# A nanobody against a fish pyrin domain

The binder covers a largely helical surface of a pyrin domain-containing protein from Tetraodontiformes, the pufferfish order, and reaches the tail of the chain. The sequence shown may be just one domain of that protein. Every structure and outcome here comes from computation, and nothing has been measured at the bench.

Target sequence: MTEQISKLLKDFLDELDDTMLREFKWYLGQHKERGSRPIQRSQLENTSRTETVDKLVQAYGAEGAVVTTVDVLYRMRLNDLATQLQNLRSTSA

Starting nanobody: QVQLQESGGGSVQAGGSLRLSCVASGSIDRIISEDWYRQAPGKQRELVAGINLFFSTRYGDFVKGRFTISRDNAKNTVYLQMDSLKPEDTAVYYCAAVKYIRLLLTPTYWGHGTQVTVSS

Modelled complex:
Amino acid sequence: MTEQISKLLKDFLDELDDTMLREFKWYLGQHKERGSRPIQRSQLENTSRTETVDKLVQAYGAEGAVVTTVDVLYRMRLNDLATQLQNLRSTSA
Amino acid sequence: QVQLQESGGGSVQAGGSLRLSCVASGSIDRIISEDWYRQAPGKQRELVAGINLFFSTRYGDFVKGRFTISRDNAKNTVYLQMDSLKPEDTAVYYCAAVKYIRLLLTPTYWGHGTQVTVSS
């Protein structure tokens, strides 16, 4: 389950070029949950997409990582991508 | 490619119970949802139960709390516990799965089905 969610999030980060990935990490390092920042920007310096997903899941848990990724993508104004990820949470066969 | 194999079907008296299993094999990474459907002769396939990657579950209206879906990730197996079975539940039960690849959902992968027969 957590590994499958990690692969899902990596697919979304794979849609970001290097410039967008840097912007993603910038917003992620500013992201607050109940007034604190679970991930500091220094923890994201030079992280690969895979390492960034690992940090997300470790800090927020599997479901929290998805919610946080959606929020960051909206902040980046990548609305189509953000909505696409949000909709997967209710997907059925 | 995903292969789905159902088991656990059979004949049971009304009021009885059966547990169906669906084992997934092949390229099973990125499966995002797994469902049970059923089809009685002359009828369309209908949703029985589903479970997704986030453990969100859903049930067909006719289930009315009699069936429970669950997943064992270590065994790549989805279960359907069917209690209080009725003759109306007689059907072929199919496992179905969908994957998420490159921001697209795949077409549904289907198992071969397992027969459930409930005698009055």

Numbering runs sequentially along each chain, with no antibody scheme. Residues belong to the binder unless identified as the target's. Each mutant is built on and compared with the template, the best design so far.

## 1. What does S33→L/R58→W/A96→G do?

Predicted binding is about unchanged, so the template stays. In CDR1, L33 gives up serine's hydrogen bond to the backbone of target A93, and D35 and Y37 lose theirs too. In CDR2, W58 trades a hydrogen bond with target S92 for packing along target T91 to A93, which may compensate. In CDR3, G96 drops a faint contact with that same tail.

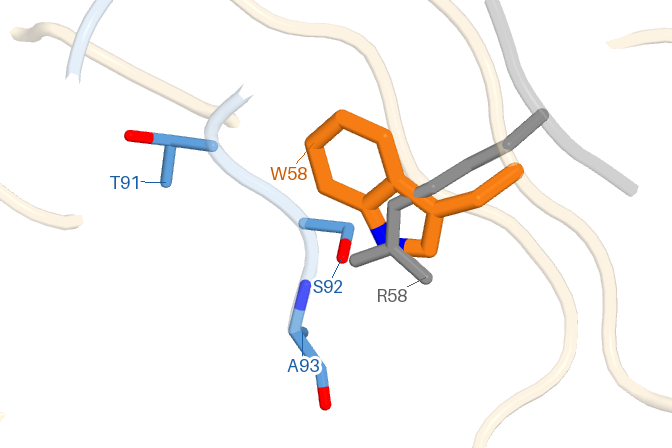
R58→W beside target T91, S92 and A93, with the old side chain gray, the new one orange and target residues blue. In every panel, a dashed line is a polar contact in that particular model; the text goes by what most predictions agree on, which may be fewer bonds.

## 2. How does I101→L/L103→P/P107→R fare?

It is a predicted gain and becomes the template. Of these CDR3 positions, only 103 holds the target, and proline keeps leucine's contacts with target F12 and E15 and its backbone hydrogen bond to target Q84. Y100 gains a hydrogen bond to target D11, while S33 loosens from the tail. Proline may stiffen the loop usefully, but no swap is tested alone.

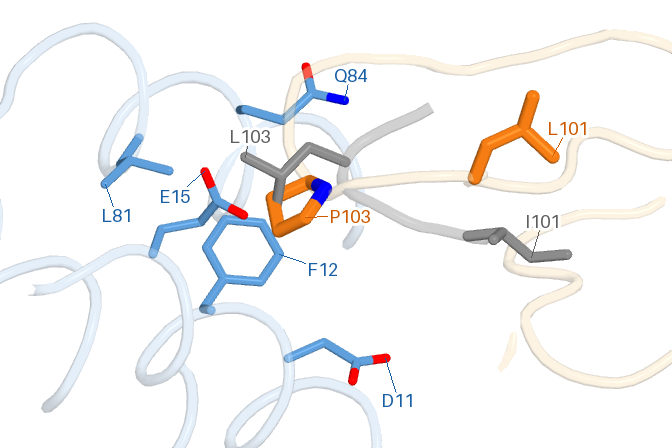
L103→P and I101→L near target D11, F12, E15, L81 and Q84.

## 3. What comes of S56→T/R102→Y?

The predicted loss is large, and the mutant is discarded. S56 in CDR2 only grazes target T91, whereas R102 in CDR3 forms a salt bridge with target E15 that neutral tyrosine cannot make. The mutant cannot be placed reliably on the target, so the cause remains uncertain.

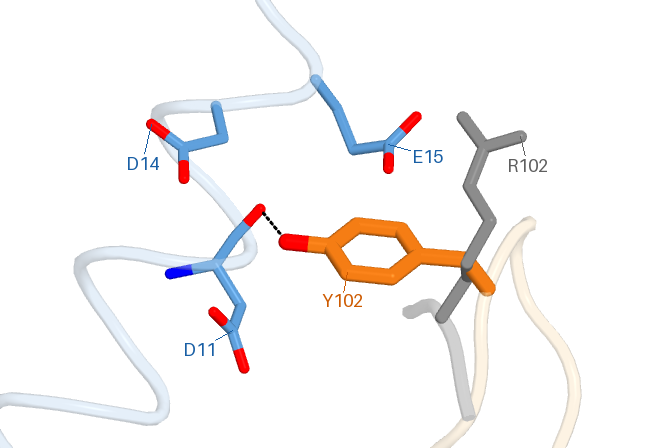
R102→Y near target D11, D14 and E15.

## 4. What about R102→V/L104→I?

This mutant is a poorer predicted binder and is dropped. V102 has no charge to pair with target E15. L104 lies against target D80, L81 and Q84, but isoleucine, which branches closer to the backbone, merely brushes the last two. Either change could contribute.

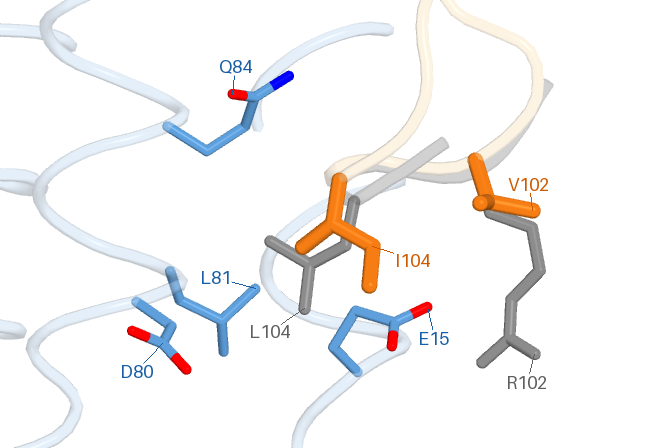
L104→I and R102→V with target E15, D80, L81 and Q84.

## 5. Does N52→Q/P103→L change the picture?

It is predicted to diminish binding sharply, leaving the template in place. No dependable binding arrangement emerges. Leucine at 103 already fits target F12 and E15 in the starting design, so suspicion falls on CDR2. There N52 hydrogen-bonds to the backbone of target R89, and glutamine may be too long to do the same.

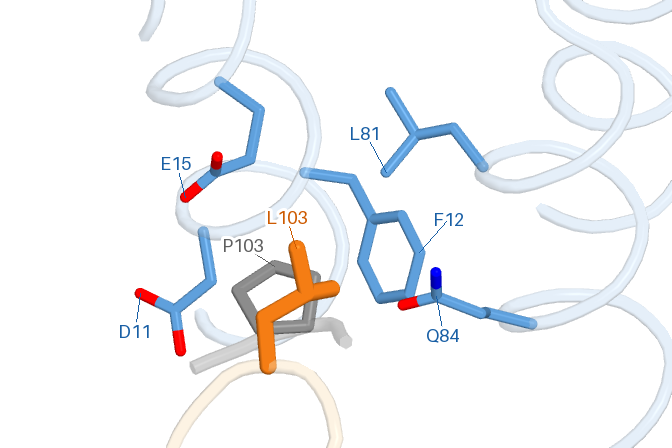
P103→L near target D11, F12, E15, L81 and Q84.

## 6. Where does F55→L/Y100→V lead?

The result is a large predicted loss, and neither swap is kept. In CDR2, L55 loses phenylalanine's contact with target M1. V100 touches target L8 and L88 but lacks the hydroxyl that bonds to target D11, and R102's salt bridge disappears as well. Valine may be too short for this site.

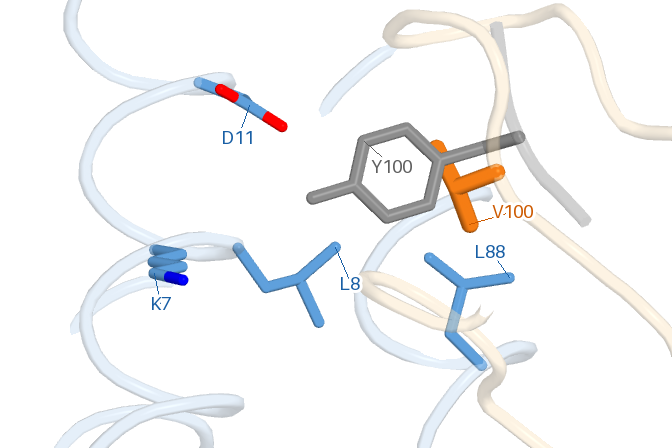
Y100→V with target K7, L8, D11 and L88.

## 7. And F54→E/Y100→V?

This is a much poorer predicted binder, with no trustworthy placement, and it is set aside. F54 in CDR2 nestles among target I5, V66 and R89. Burying a carboxylate beside those hydrophobic side chains is probably costly, even with an arginine nearby, though V100 may share the blame.

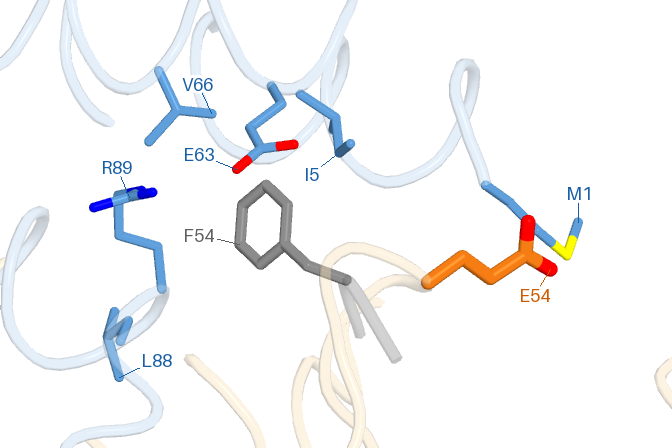
F54→E among target M1, I5, E63, V66, L88 and R89.

## 8. What is the effect of S56→R/L104→F?

The pair is predicted to boost binding, and both swaps enter the template. Arginine reaches target E63 to make a salt bridge unavailable to serine. F104 presents a broader, flat face to leucine's former partners, target D80, L81 and Q84. Either could help. R102 loses its bridge to target E15, so that pairing seems dispensable.

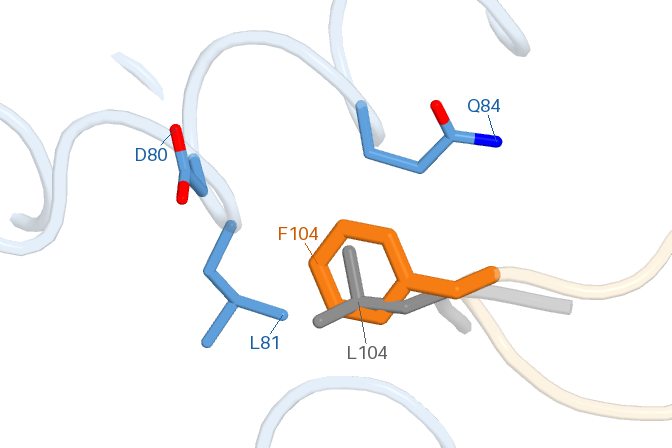
L104→F with target D80, L81 and Q84.

## 9. How does D35→L/Y100→W/P103→R compare?

Predicted binding falls steeply, so the template stands. L35 touches target A93 but cannot keep aspartate's hydrogen bond to target S92. W100 meets target F12 while giving up target D11. R103 retains contact only with target E15, and F104 slips off target L81. The larger side chains may be crowding CDR3 out of position.

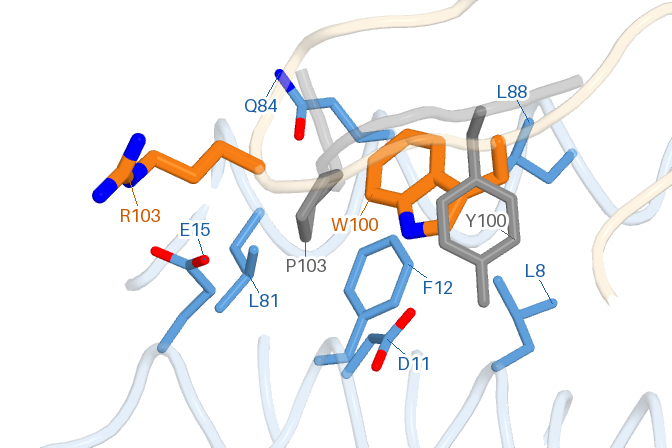
Y100→W and P103→R near target L8, D11, F12, E15, L81 and L88.

## 10. What happens with R30→G/S33→D/F55→L?

A large predicted loss rules this mutant out. Glycine in CDR1 removes R30's salt bridge with target D11, plausibly outweighing any relief from moving a positive charge away from target K7. D33 touches target T91 as serine does, and L55 again leaves target M1.

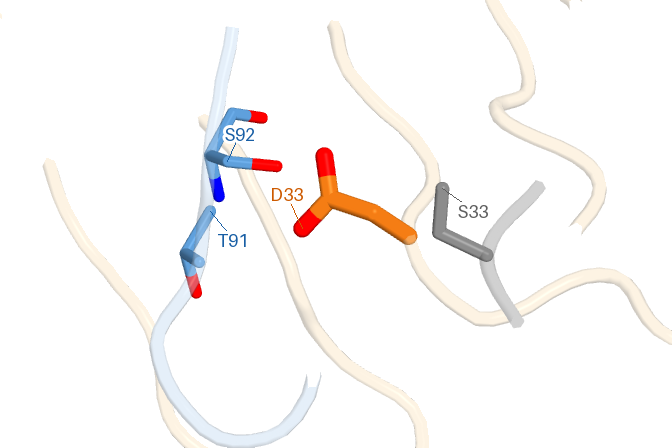
S33→D beside target T91 and S92.

## 11. What does F54→N/Y100→E/F104→I bring?

It is predicted to diminish binding greatly and is not carried forward. The model finds no convincing fit. Aromatic rings vanish together from the patches around target I5, L8 and L81, and E100 would put a negative charge near target D11. Their separate costs cannot be told apart.

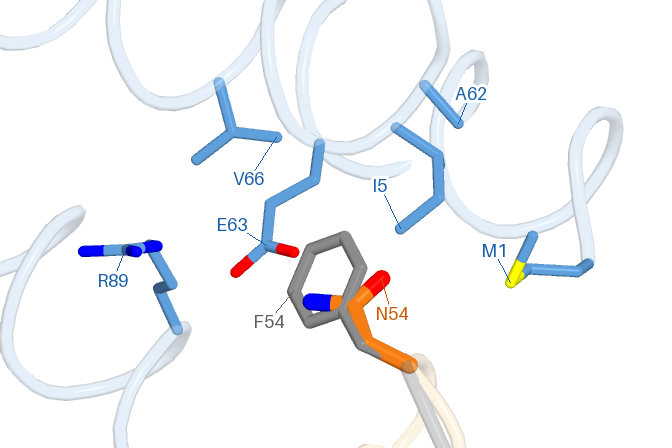
F54→N, laid onto the earlier design's pose, near target I5, E63, V66 and R89.

## 12. How does R30→K/Y100→L turn out?

This mutant is a better predicted binder and takes over as the template. K30 preserves the salt bridge to target D11 and lies along target K7 and L8. L100 gives up tyrosine's hydrogen bond but sits against target L8 and F12, while I32 also reaches target L8. A snugger hydrophobic cluster may explain the gain, which comes even as F55 leaves target M1.

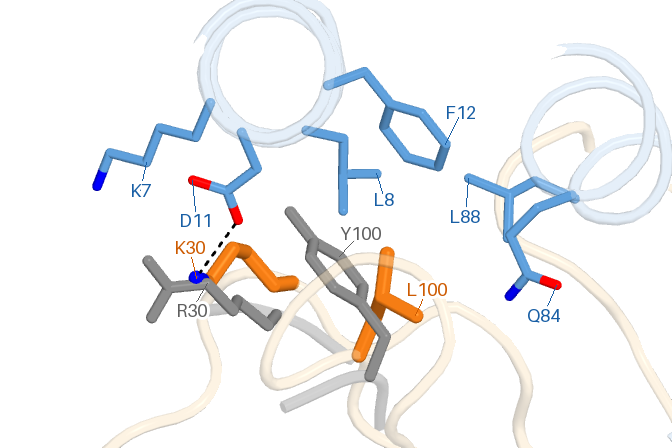
Y100→L and R30→K with target K7, L8, D11, F12 and L88.

## 13. What follows from I28→T/I31→T/F54→I?

Predicted binding is far weaker, and the template is retained. In CDR1, I28 bonds to target Q4 through its backbone, and I31 hardly meets that residue. F54 spans target I5, E63, V66, L88 and R89, a space isoleucine may underfill. With the mutant's position unresolved, this remains an inference.

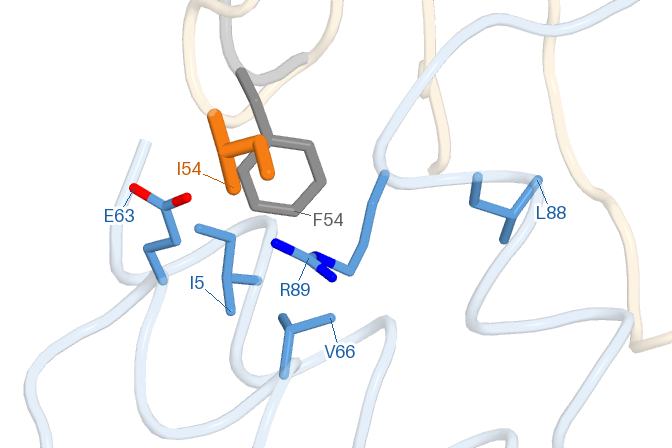
F54→I among target I5, E63, V66, L88 and R89.

## 14. What about D29→Y/F54→W?

The mutant shows a large predicted loss and goes no further. Y29 in CDR1 rests on target K7, which aspartate only skims. W54 shifts from target I5 and E63 toward target L8. K30 and I32 lose target L8, and L100 loses target F12, suggesting that the bigger ring disturbs the cluster.

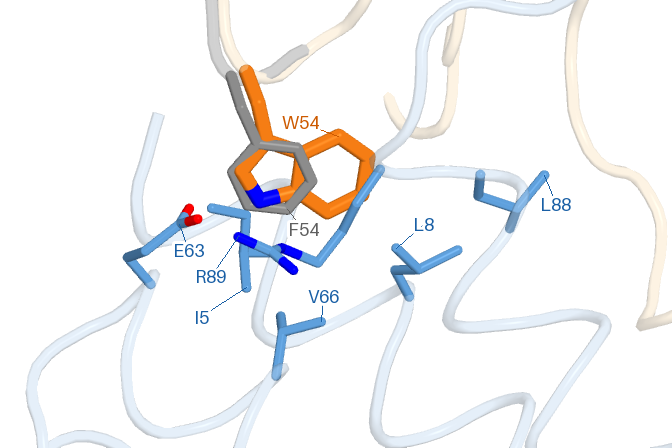
F54→W with target I5, L8, E63, V66, L88 and R89.

## 15. How does N52→Q/F54→W/L100→M do?

It is a far poorer predicted binder, so the template holds. Q52 touches target T91 but forfeits asparagine's hydrogen bonds to the backbone of target R89 and S90. W54 keeps target I5 this time but loses target L88. M100 retains leucine's partners, making the CDR2 swaps the likelier cause.

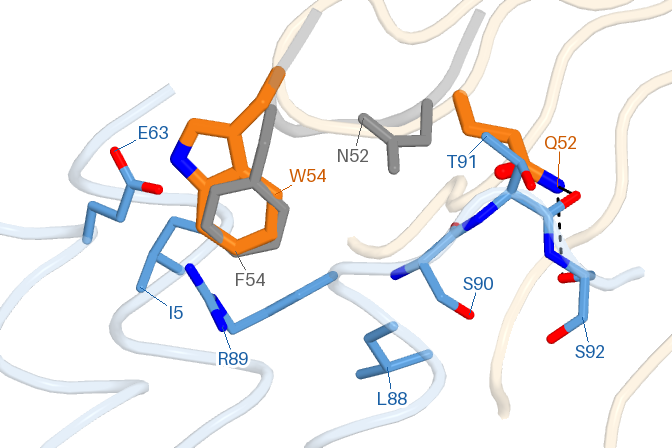
F54→W and N52→Q near target I5, E63, L88, R89, S90 and T91.

## 16. What does V98→T/L101→V/T106→A change?

A predicted gain makes this the new template. The contacts at these CDR3 positions do not explain it: 98 and 106 stay clear of the target, and 101 just grazes target D11 before and after. Elsewhere D29 gains a salt bridge with target K7, perhaps through a small shift in the loops.

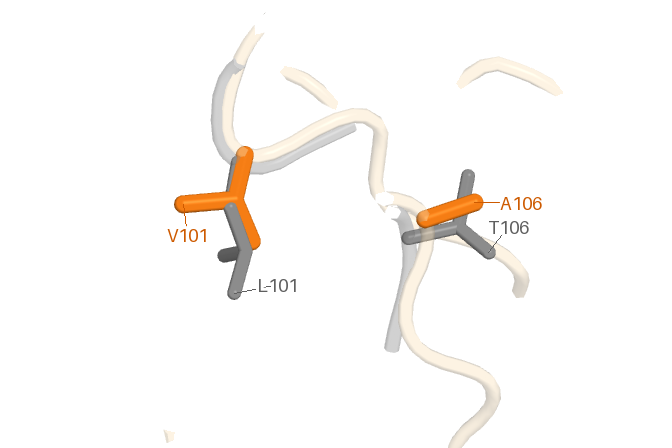
L101→V and T106→A, with no target residue close enough to draw.

## 17. Where does D29→S/F104→Y leave things?

Predicted binding is about level, and the template stays. S29 still touches target K7 but makes no salt bridge. Y104 loses contact with target D80 and adds a hydrogen bond to the backbone of target L81. The changes may offset each other, or both may matter little.

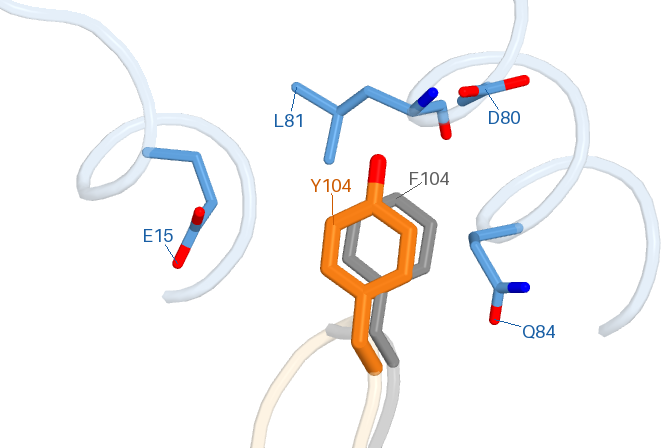
F104→Y with target E15, D80, L81 and Q84.

## What does this target want from a binder?

Mutant 16 is the best design overall, a far better predicted binder than the start, with a confidently modelled interface. It carries R30→K/S56→R/V98→T/Y100→L/I101→V/L103→P/L104→F/T106→A/P107→R.

Final nanobody: QVQLQESGGGSVQAGGSLRLSCVASGSIDKIISEDWYRQAPGKQRELVAGINLFFRTRYGDFVKGRFTISRDNAKNTVYLQMDSLKPEDTAVYYCAATKLVRPFLARTYWGHGTQVTVSS

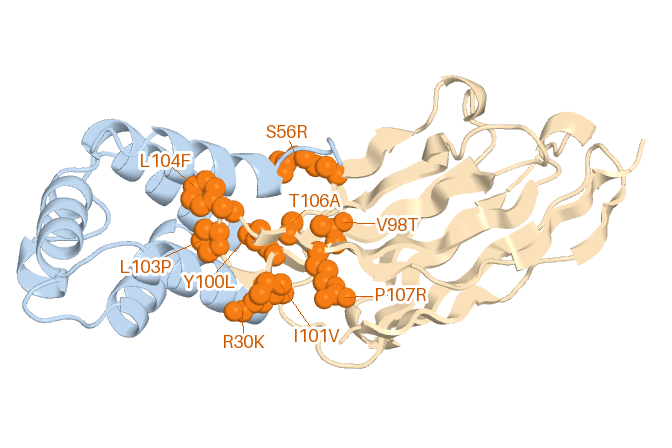
The whole final complex, with the target pale blue, the binder pale orange and side chains that differ from the start as orange spheres.

The predictions favor well-sized hydrophobic side chains at the center: F54 against target I5, L88 and R89, and I32 and L100 around target L8. In CDR3 they favor compact P103 by target F12 and E15, and an aromatic ring at 104 over target L81 and Q84.

Around that core they favor short, polar N52 bonding to the backbone of target L88 to S90, and positive K30 and R56 facing target D11 and E63. The bridges from D29 to target K7 and from R102 to target E15 look optional.

The predictions argue against replacing F54, lengthening N52, stripping the charge from position 30, or putting valine, tryptophan or glutamate at 100. Each accompanies a large predicted loss, though always alongside other swaps.